Recognition of a Bacteroidota thioesterase by a nanobody

The site on this Bacteroidota thioesterase poses a mixed chemical problem. Acidic side chains on its helices lie beside nonpolar ones and next to a strand with accessible backbone groups. A binder must cover the nonpolar surface while leaving charges and hydrogen-bonding groups with suitable partners. Every structure and binding effect described here is a computed prediction, and none has been measured.

Target sequence: MKEFTSNITVQPEHIDYLQHVNNIQYVSWVQDIAIAHWEDAVTPTINKNYFWVLLEHHITYKKPGFLNDVIEVKTYIKENSGVTSKRIVEFYNKKTQTLLASSITTWCLFNQITKKPNRITPEIMNCFK

Starting nanobody: QVQLQESGGGLVQAGGSLRLSCTYSGQISSIIQLGWFRQAPGKERETVATIGRTLDRTQYADAVKGRFTISRDNAKDTVYLEMNSLKPEDTAVYYCASRIRYGPPGYFDNWGQGTQVTVSS

Predicted complex (target, then binder):
Amino acid sequence: MKEFTSNITVQPEHIDYLQHVNNIQYVSWVQDIAIAHWEDAVTPTINKNYFWVLLEHHITYKKPGFLNDVIEVKTYIKENSGVTSKRIVEFYNKKTQTLLASSITTWCLFNQITKKPNRITPEIMNCFK
Amino acid sequence: QVQLQESGGGLVQAGGSLRLSCTYSGQISSIIQLGWFRQAPGKERETVATIGRTLDRTQYADAVKGRFTISRDNAKDTVYLEMNSLKPEDTAVYYCASRIRYGPPGYFDNWGQGTQVTVSS
């Protein structure tokens, strides 16, 4: 599965009173990069016809992030199973290559018209190869 | 909830440059993307450039690649569009817009009032 990468520069709004990136902020970033990866990979027609619902989010925090760090965020689809997809997201300090946090999310694909779960089609799977 | 205000438009000769600014306020933490759009008389509004508020990602319309640069200054809650090598066909009202995390896919839900850019030949 093709890896998608983007950078985040840590801003003051991301920092809690302990001078570290707030743990909830990583949760928001997981959604941000998942949206970005999906929109980069699929056509506007596919994006219009389907939507994803998050079912499960498991996140592990390993090392703190600090103000002005550049975080390299890497994501890929680990596996697809019927209507569900498992996504890996990893957060690295770009300078030191230290893993800061990692997550696994499970998403269900829905049809925009029927509003019901939809099997992940070969067309969609091929966008992520 | 999110308010946007553009500035920096004006009249410029072909080949010239302008820098547009857009200051945003309100529920800023929900913004995932900012963008510049334009609408010429009698034409539909089109995307010019977008930038992630959190992710360091930019996208440009083919017509402006290499001539326009979108950037942001998160400390000032401001997004910029630097426009170089301007052409008469760049004449339009330019709009700043934001996209929030919870909105429909690809939908920019907050818009500024627009700023006029006129490029004379």
């Amino acid at each position: 599965m093709k890896e998608f990468t983007s950078n985040i520069t840590v801003q003051p709004e991301h920092i809690d009173y302990l001078q570290h990136v707030n743990n909830i902020q990583y949760v928001s970033w997981v959604q941000d990069i998942a949206i970005a990866h999906w929109e980069d990979a699929v056509t506007p027609t596919i994006n219009k016809n389907y939507f994803w619902v998050l079912l499960e989010h498991h996140i592990t925090y390993k090392k703190p992030g600090f103000l002005n760090d550049v975080i390299e965020v890497k994501t890929y689809i680990k596996e697809n199973s019927g209507v569900t997809s498992k996504r890996i997201v990893e957060f690295y300090n770009k300078k030191t290559q230290t893993l800061l946090a990692s997550s696994i999310t499970t998403w269900c694909l829905f049809n925009q018209i029927t509003k019901k779960p939809n099997r992940i089609t070969p067309e969609i799977m091929n966008c992520f190869k | 909830q999110v308010q946007l205000q553009e500035s920096g438009g004006g009249l410029v000769q072909a080949g010239g440059s302008l820098r547009l600014s857009c200051t945003y306020s309100g529920q800023i933490s929900s913004i995932i993307q900012l963008g510049w759009f334009r609408q010429a008389p009698g034409k539909e509004r089109e995307t010019v450039a977008t930038i992630g508020r959190t992710l360091d990602r930019t996208q440009y319309a083919d017509a402006v690649k290499g001539r326009f640069t979108i950037s942001r200054d998160n400390a000032k809650d401001t997004v910029y569009l630097e426009m170089n090598s301007l052409k008469p066909e760049d004449t339009a009202v330019y709009y700043c817009a934001s996209r929030i995390r919870y909105g429909p896919p690809g939908y920019f839900d907050n818009w500024g009032q627009g700023t006029q850019v006129t490029v004379s030949s």

Residues are numbered sequentially along each chain, without an antibody numbering scheme. At the start, the binder's CDR2 lies along the target's strand at F4, S6, N7 and I8, and reaches target E13, W29, D32 and D40. In CDR3, binder R99 and R101 form salt bridges with target E39 and D32. Mutations always refer to the binder, and each candidate is made from the running best, initially the starting nanobody.

1. L55I with R57H, both in CDR2, scores level with the running best and is not kept. Binder I55 retains the leucine's packing on target I8 and D32 and adds I33. Binder H57 trades the salt bridge with target D40 for a hydrogen bond, and keeps contact with target F4 but not its packing on S6. Binder D56 gains a backbone hydrogen bond to that serine, so gains and losses may cancel.

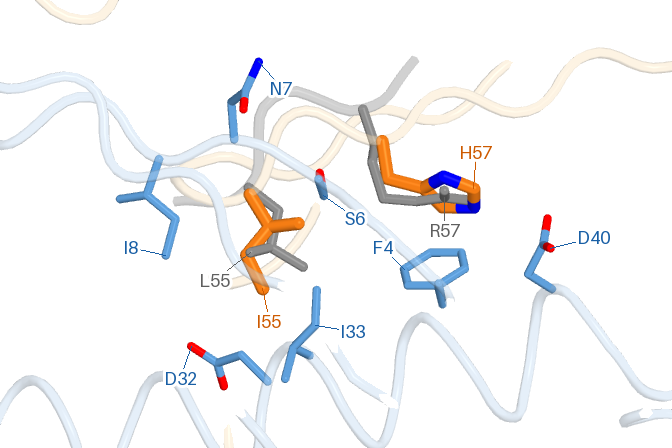
L55I and R57H near target F4, I8, D32, I33 and D40, with old side chains in gray, new ones in orange and target residues in blue. The close-ups each come from a single predicted structure, whose polar contacts are dashed; the text goes by what most predictions agree on, which may be fewer bonds.

2. T54I with R57H also scores about even, and the running best stands. In CDR2, binder I54 packs on target I8 and W29 as threonine does. Binder H57 leaves target D40 altogether, while it and binder D56 gain hydrogen bonds to target S6. The salt bridge to D40 therefore looks replaceable.

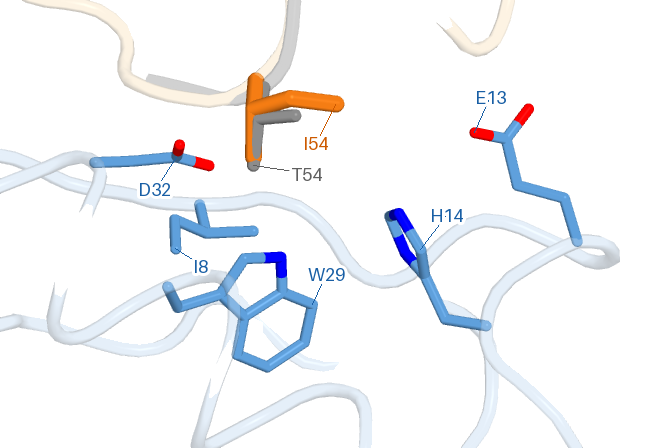
T54I beside target I8, H14 and W29.

3. D56Y scores below the running best. Binder D56, in CDR2, pairs backbone to backbone with target N7 and packs against it. Tyrosine preserves the pairing and adds a backbone hydrogen bond to target S6, but the packing on N7 goes, as does that of binder R57 on S6. The ring may fit this strand less well than the compact carboxylate.

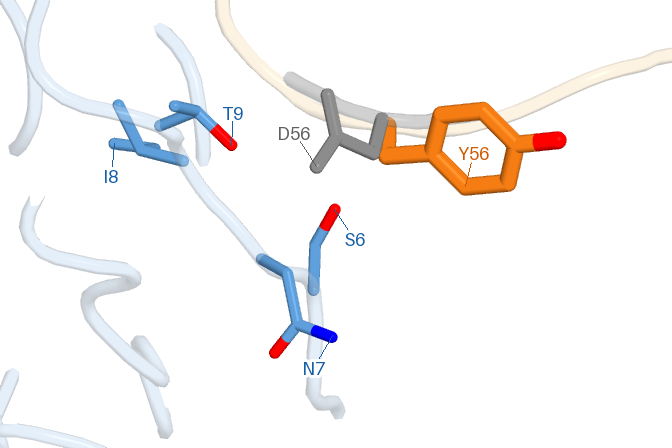
D56Y along target S6, N7, I8 and T9.

4. The pair I32N and T54M scores below the running best. In CDR1, binder N32 only grazes target D32, like the isoleucine before it. Binder M54 reaches target H14 but abandons I8 and W29. Losing that nonpolar contact is a plausible cost, although the two mutations are not separated.

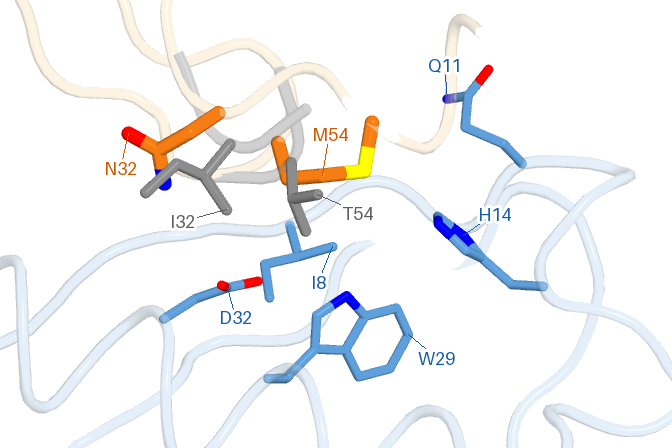
T54M and I32N among target I8, H14, W29 and D32.

5. I32F with D56W scores far below the running best. No reliable binding arrangement emerges, so contacts cannot explain the result. Large rings replace a residue that skims target D32 and another that pairs with target N7, and either could disturb the fit.

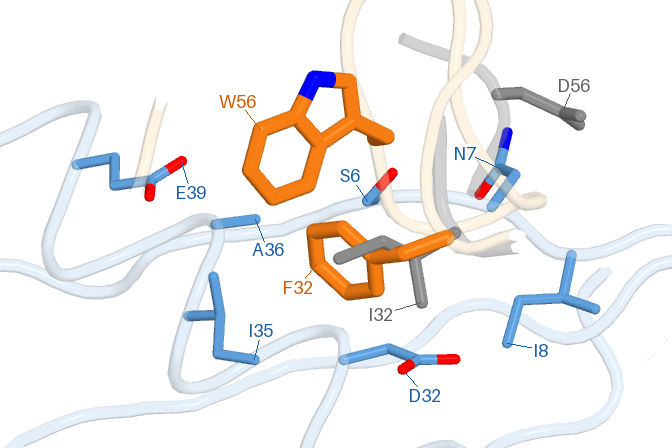
D56W and I32F, laid onto the earlier design's pose, near target S6, N7, D32 and I35.

6. I32L scores above the running best and takes its place. Where isoleucine hardly reaches target D32, binder L32 packs against it. Leucine has the same atoms but branches farther from the backbone, which probably brings its methyl groups to the helix surface. The improvement comes even though binder R57 loses its packing on target S6.

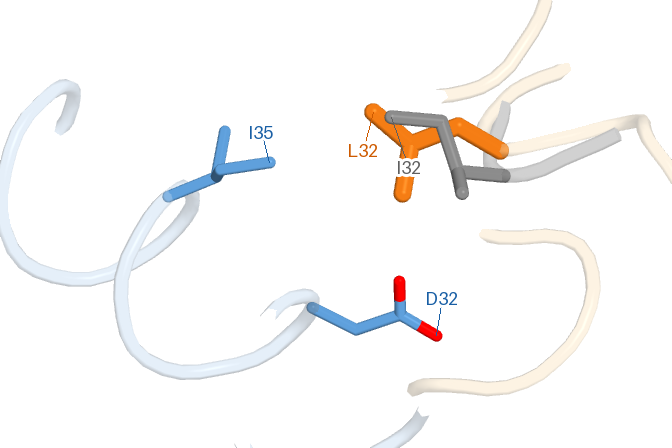
I32L facing target D32 and I35.

7. R57L with P104R scores above the running best, and both mutations are carried forward. Binder L57 gives up the salt bridge with target D40 and packs on target F4 and S6, a nonpolar side chain suiting the phenyl ring. Position 104, in the binder's CDR3, has no lasting target contact as proline or arginine. The visible change is at 57, but an indirect effect of 104 cannot be excluded.

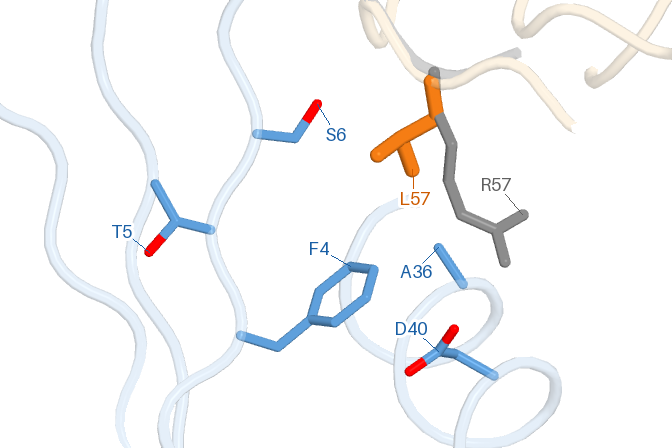
R57L near target F4, S6, A36 and D40.

8. With L32I and R99S, the candidate scores far below the running best. Binder I32 again only brushes target D32, and binder S99, short and neutral, cannot replace the salt bridge with target E39. The nanobody shifts, and its R101 loses the salt bridge with target D32. Undoing the leucine and releasing the charge pairs probably both contribute.

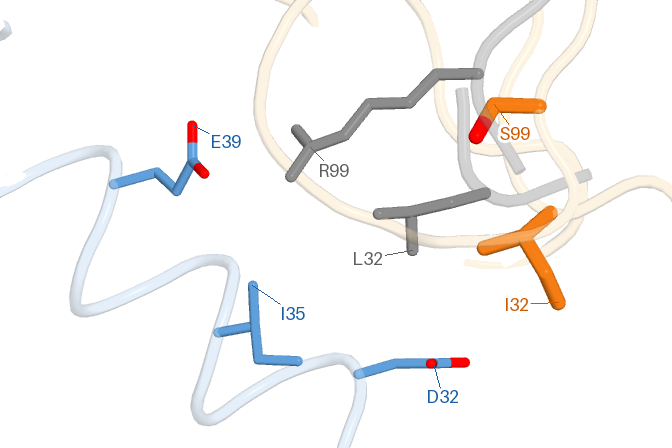
L32I and R99S opposite target D32, I35 and E39.

9. D56T scores far below the running best. Binder T56 still pairs with target N7, packs on it and adds a hydrogen bond to its backbone. However, the backbone hydrogen bond that binder D56 now makes to target S6 is lost, binder L55 comes off S6, and the pose moves. Small size is evidently not enough here, and aspartate's shape or charge may help seat the loop.

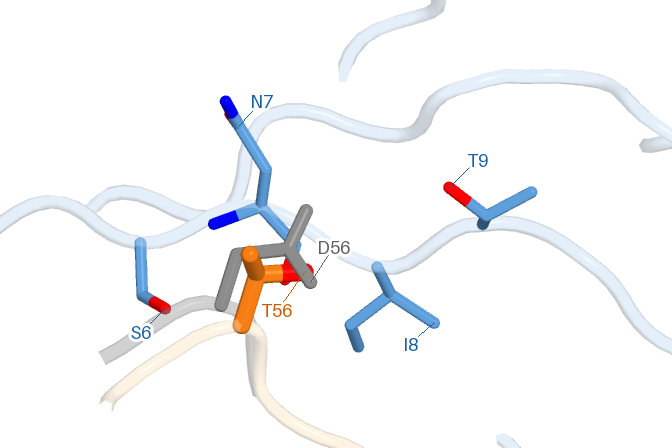
D56T along target S6, N7, I8 and T9.

10. T54I alone scores much the same as the running best and is set aside. Binder I54 keeps the threonine's packing on target I8 and W29 and extends to H14. This patch seems to accept either beta-branched side chain, and the extra contact brings no clear gain.

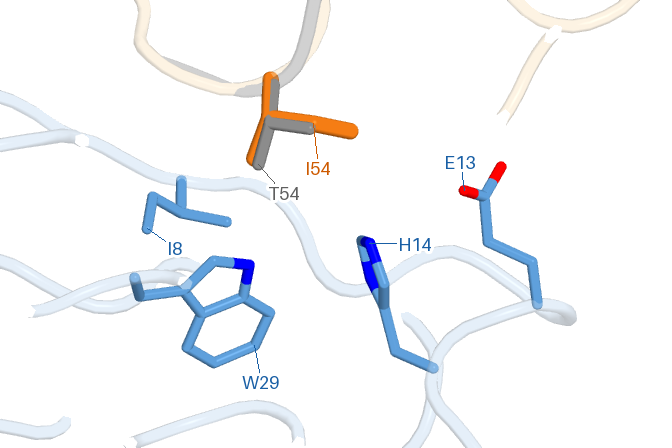
T54I near target I8, E13, H14 and W29.

11. D56Y, tried on the current background, scores far below the running best. Binder D56 holds target S6 and N7, whereas the tyrosine variant has no dependable pose from which to read contacts. The result agrees with candidates 3 and 9 in suggesting a specific preference for aspartate.

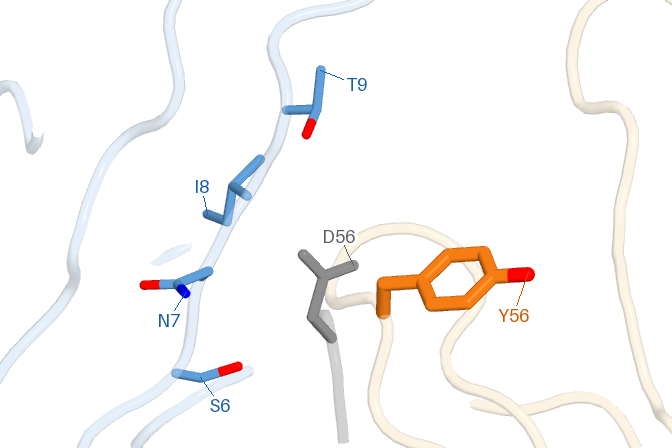
D56Y beside target S6, N7, I8 and T9.

12. Q33R with R53Y scores below the running best. Position 33, in the binder's CDR1, makes no persistent contact before or after. In CDR2, binder Y53 only skims target E13, with which arginine forms a salt bridge. The lost pair is the likelier cause, and a positive charge added elsewhere does not make up for it.

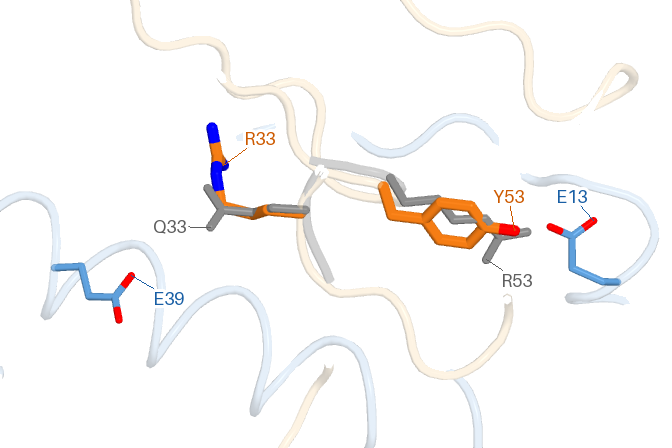
R53Y and Q33R with target E13 and E39.

13. G52Y with T54I scores above the running best and replaces it. Binder G52, in CDR2, has no side chain to offer, whereas Y52 packs on target A36, whose small methyl group leaves room for a ring. Binder I54 covers target I8, H14 and W29, and binder D56 gains hydrogen bonds to target S6 and N7. Since T54I alone makes little difference, the tyrosine probably drives the gain, though it may depend on the isoleucine.

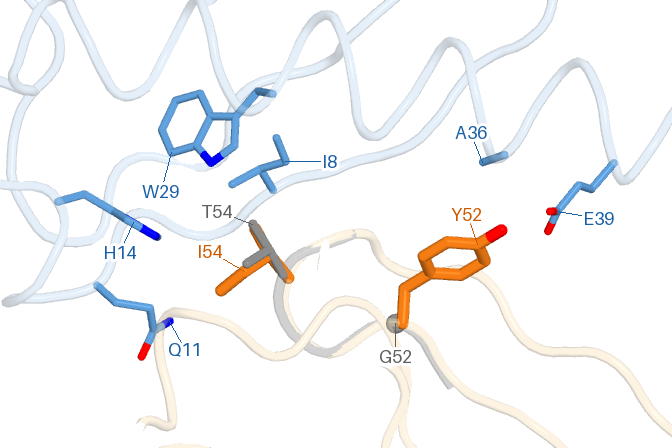
T54I and G52Y among target I8, H14, W29, A36 and E39.

14. The combination of L32V and R101P scores far below the running best. The shorter binder V32 no longer packs on target D32, and binder P101 cannot form arginine's salt bridge to it. Proline may also reshape CDR3. A new hydrogen bond from binder Y52 to target E39 does not compensate, and the share of each mutation is unknown.

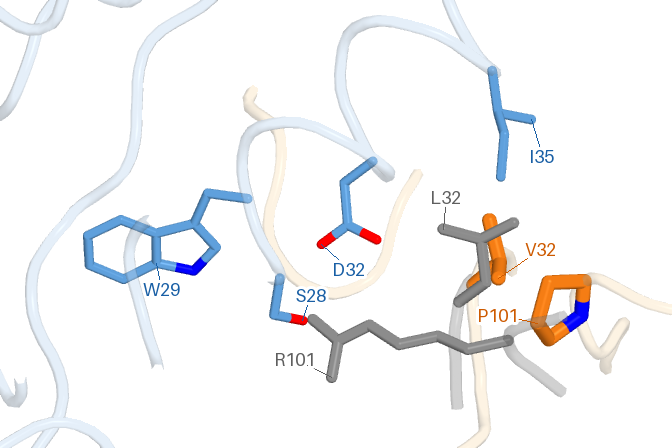
L32V and R101P near target S28, W29, D32 and I35.

15. R99Y scores below the running best. Binder Y99 has no stable target contact, so the salt bridge with target E39 disappears, and binder I54 also slips off target W29. Binder Y52 hydrogen-bonds to E39 and binder L32 gains packing on target I35, without recovering the loss. This single mutation suggests that the glutamate is better served by a charged partner.

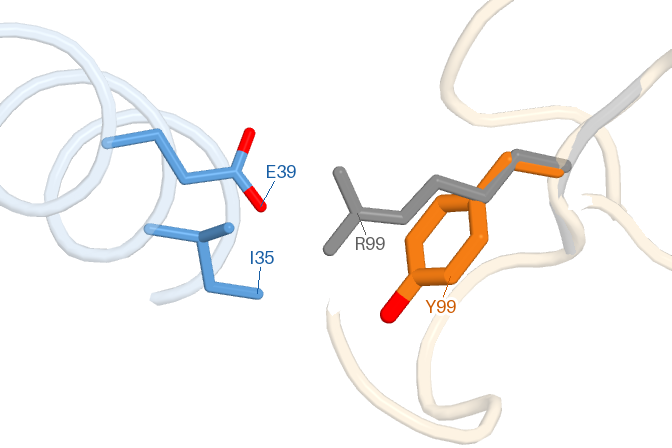
R99Y opposite target I35 and E39.

16. R99T with G106E scores far below the running best. Binder T99 loses the salt bridge with target E39. Also in CDR3, binder G106 lightly touches target E39 and N47, but E106 presses a negative charge against E39. Repulsion probably compounds the missing arginine, despite a hydrogen bond from binder Y52 to the same glutamate.

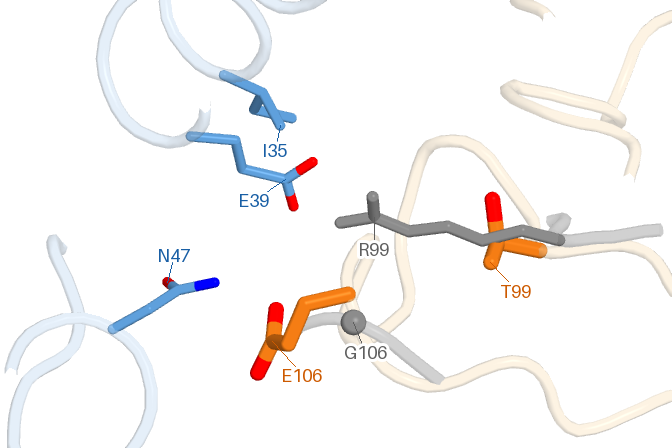
G106E and R99T near target I35, E39 and N47.

17. Y102F scores on a par with the running best and is not adopted. In CDR3, binder Y102 packs on target Q31, while F102 hardly meets it. The hydroxyl group and the closer contact appear to contribute little.

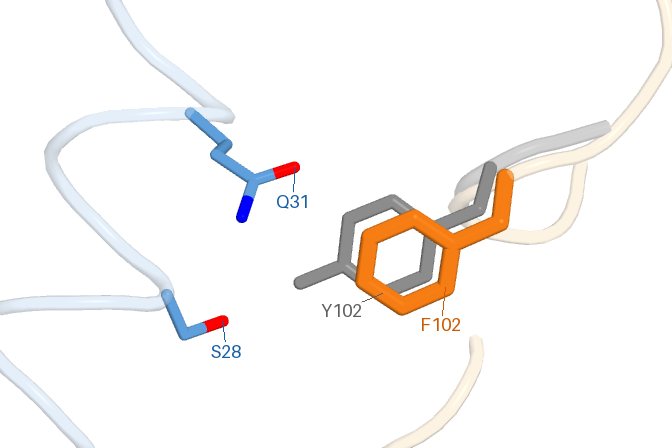
Y102F beside target S28 and Q31.

The best design overall is candidate 13, carrying I32L, G52Y, T54I, R57L and P104R. It scores far above the starting nanobody, and its interface is predicted with confidence.

Final nanobody: QVQLQESGGGLVQAGGSLRLSCTYSGQISSILQLGWFRQAPGKERETVATIYRILDLTQYADAVKGRFTISRDNAKDTVYLEMNSLKPEDTAVYYCASRIRYGRPGYFDNWGQGTQVTVSS

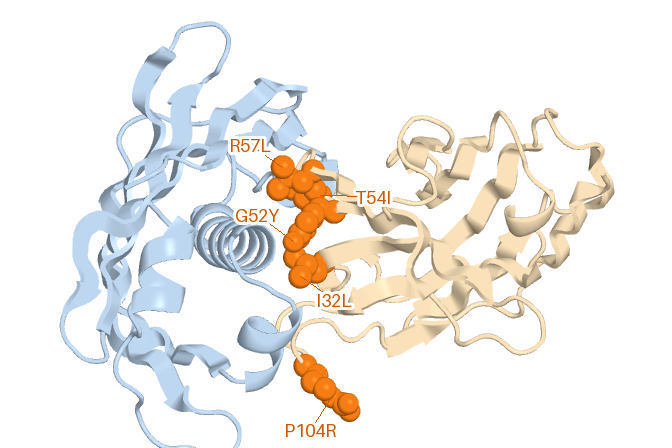
The final complex, with the target in pale blue, the binder in pale orange and side chains that differ from the start as orange spheres.

Against this target, the predictions favor a CDR2 seated along the strand, with arginines meeting the acidic helical residues. Binder D56 pairs with target S6 and N7, and no replacement tried matches it. Binder R99 serves target E39, while R53 and R101 serve target E13 and D32, although these last two are changed only alongside other mutations.

Around these polar contacts, the predictions favor well-fitted packing: leucine at binder 32 against target D32, tyrosine at 52 over target A36, and isoleucine or threonine at 54 on target I8 and W29. Leucines at binder 55 and 57 cover target I8 and F4, and the salt bridge to target D40 appears dispensable. Binder 102 accepts tyrosine or phenylalanine. The changes to avoid, by these predictions, are aromatic rings or threonine at binder 56, beta-branched residues at binder 32, removal of the arginines at 53, 99 and 101, and a negative charge beside target E39.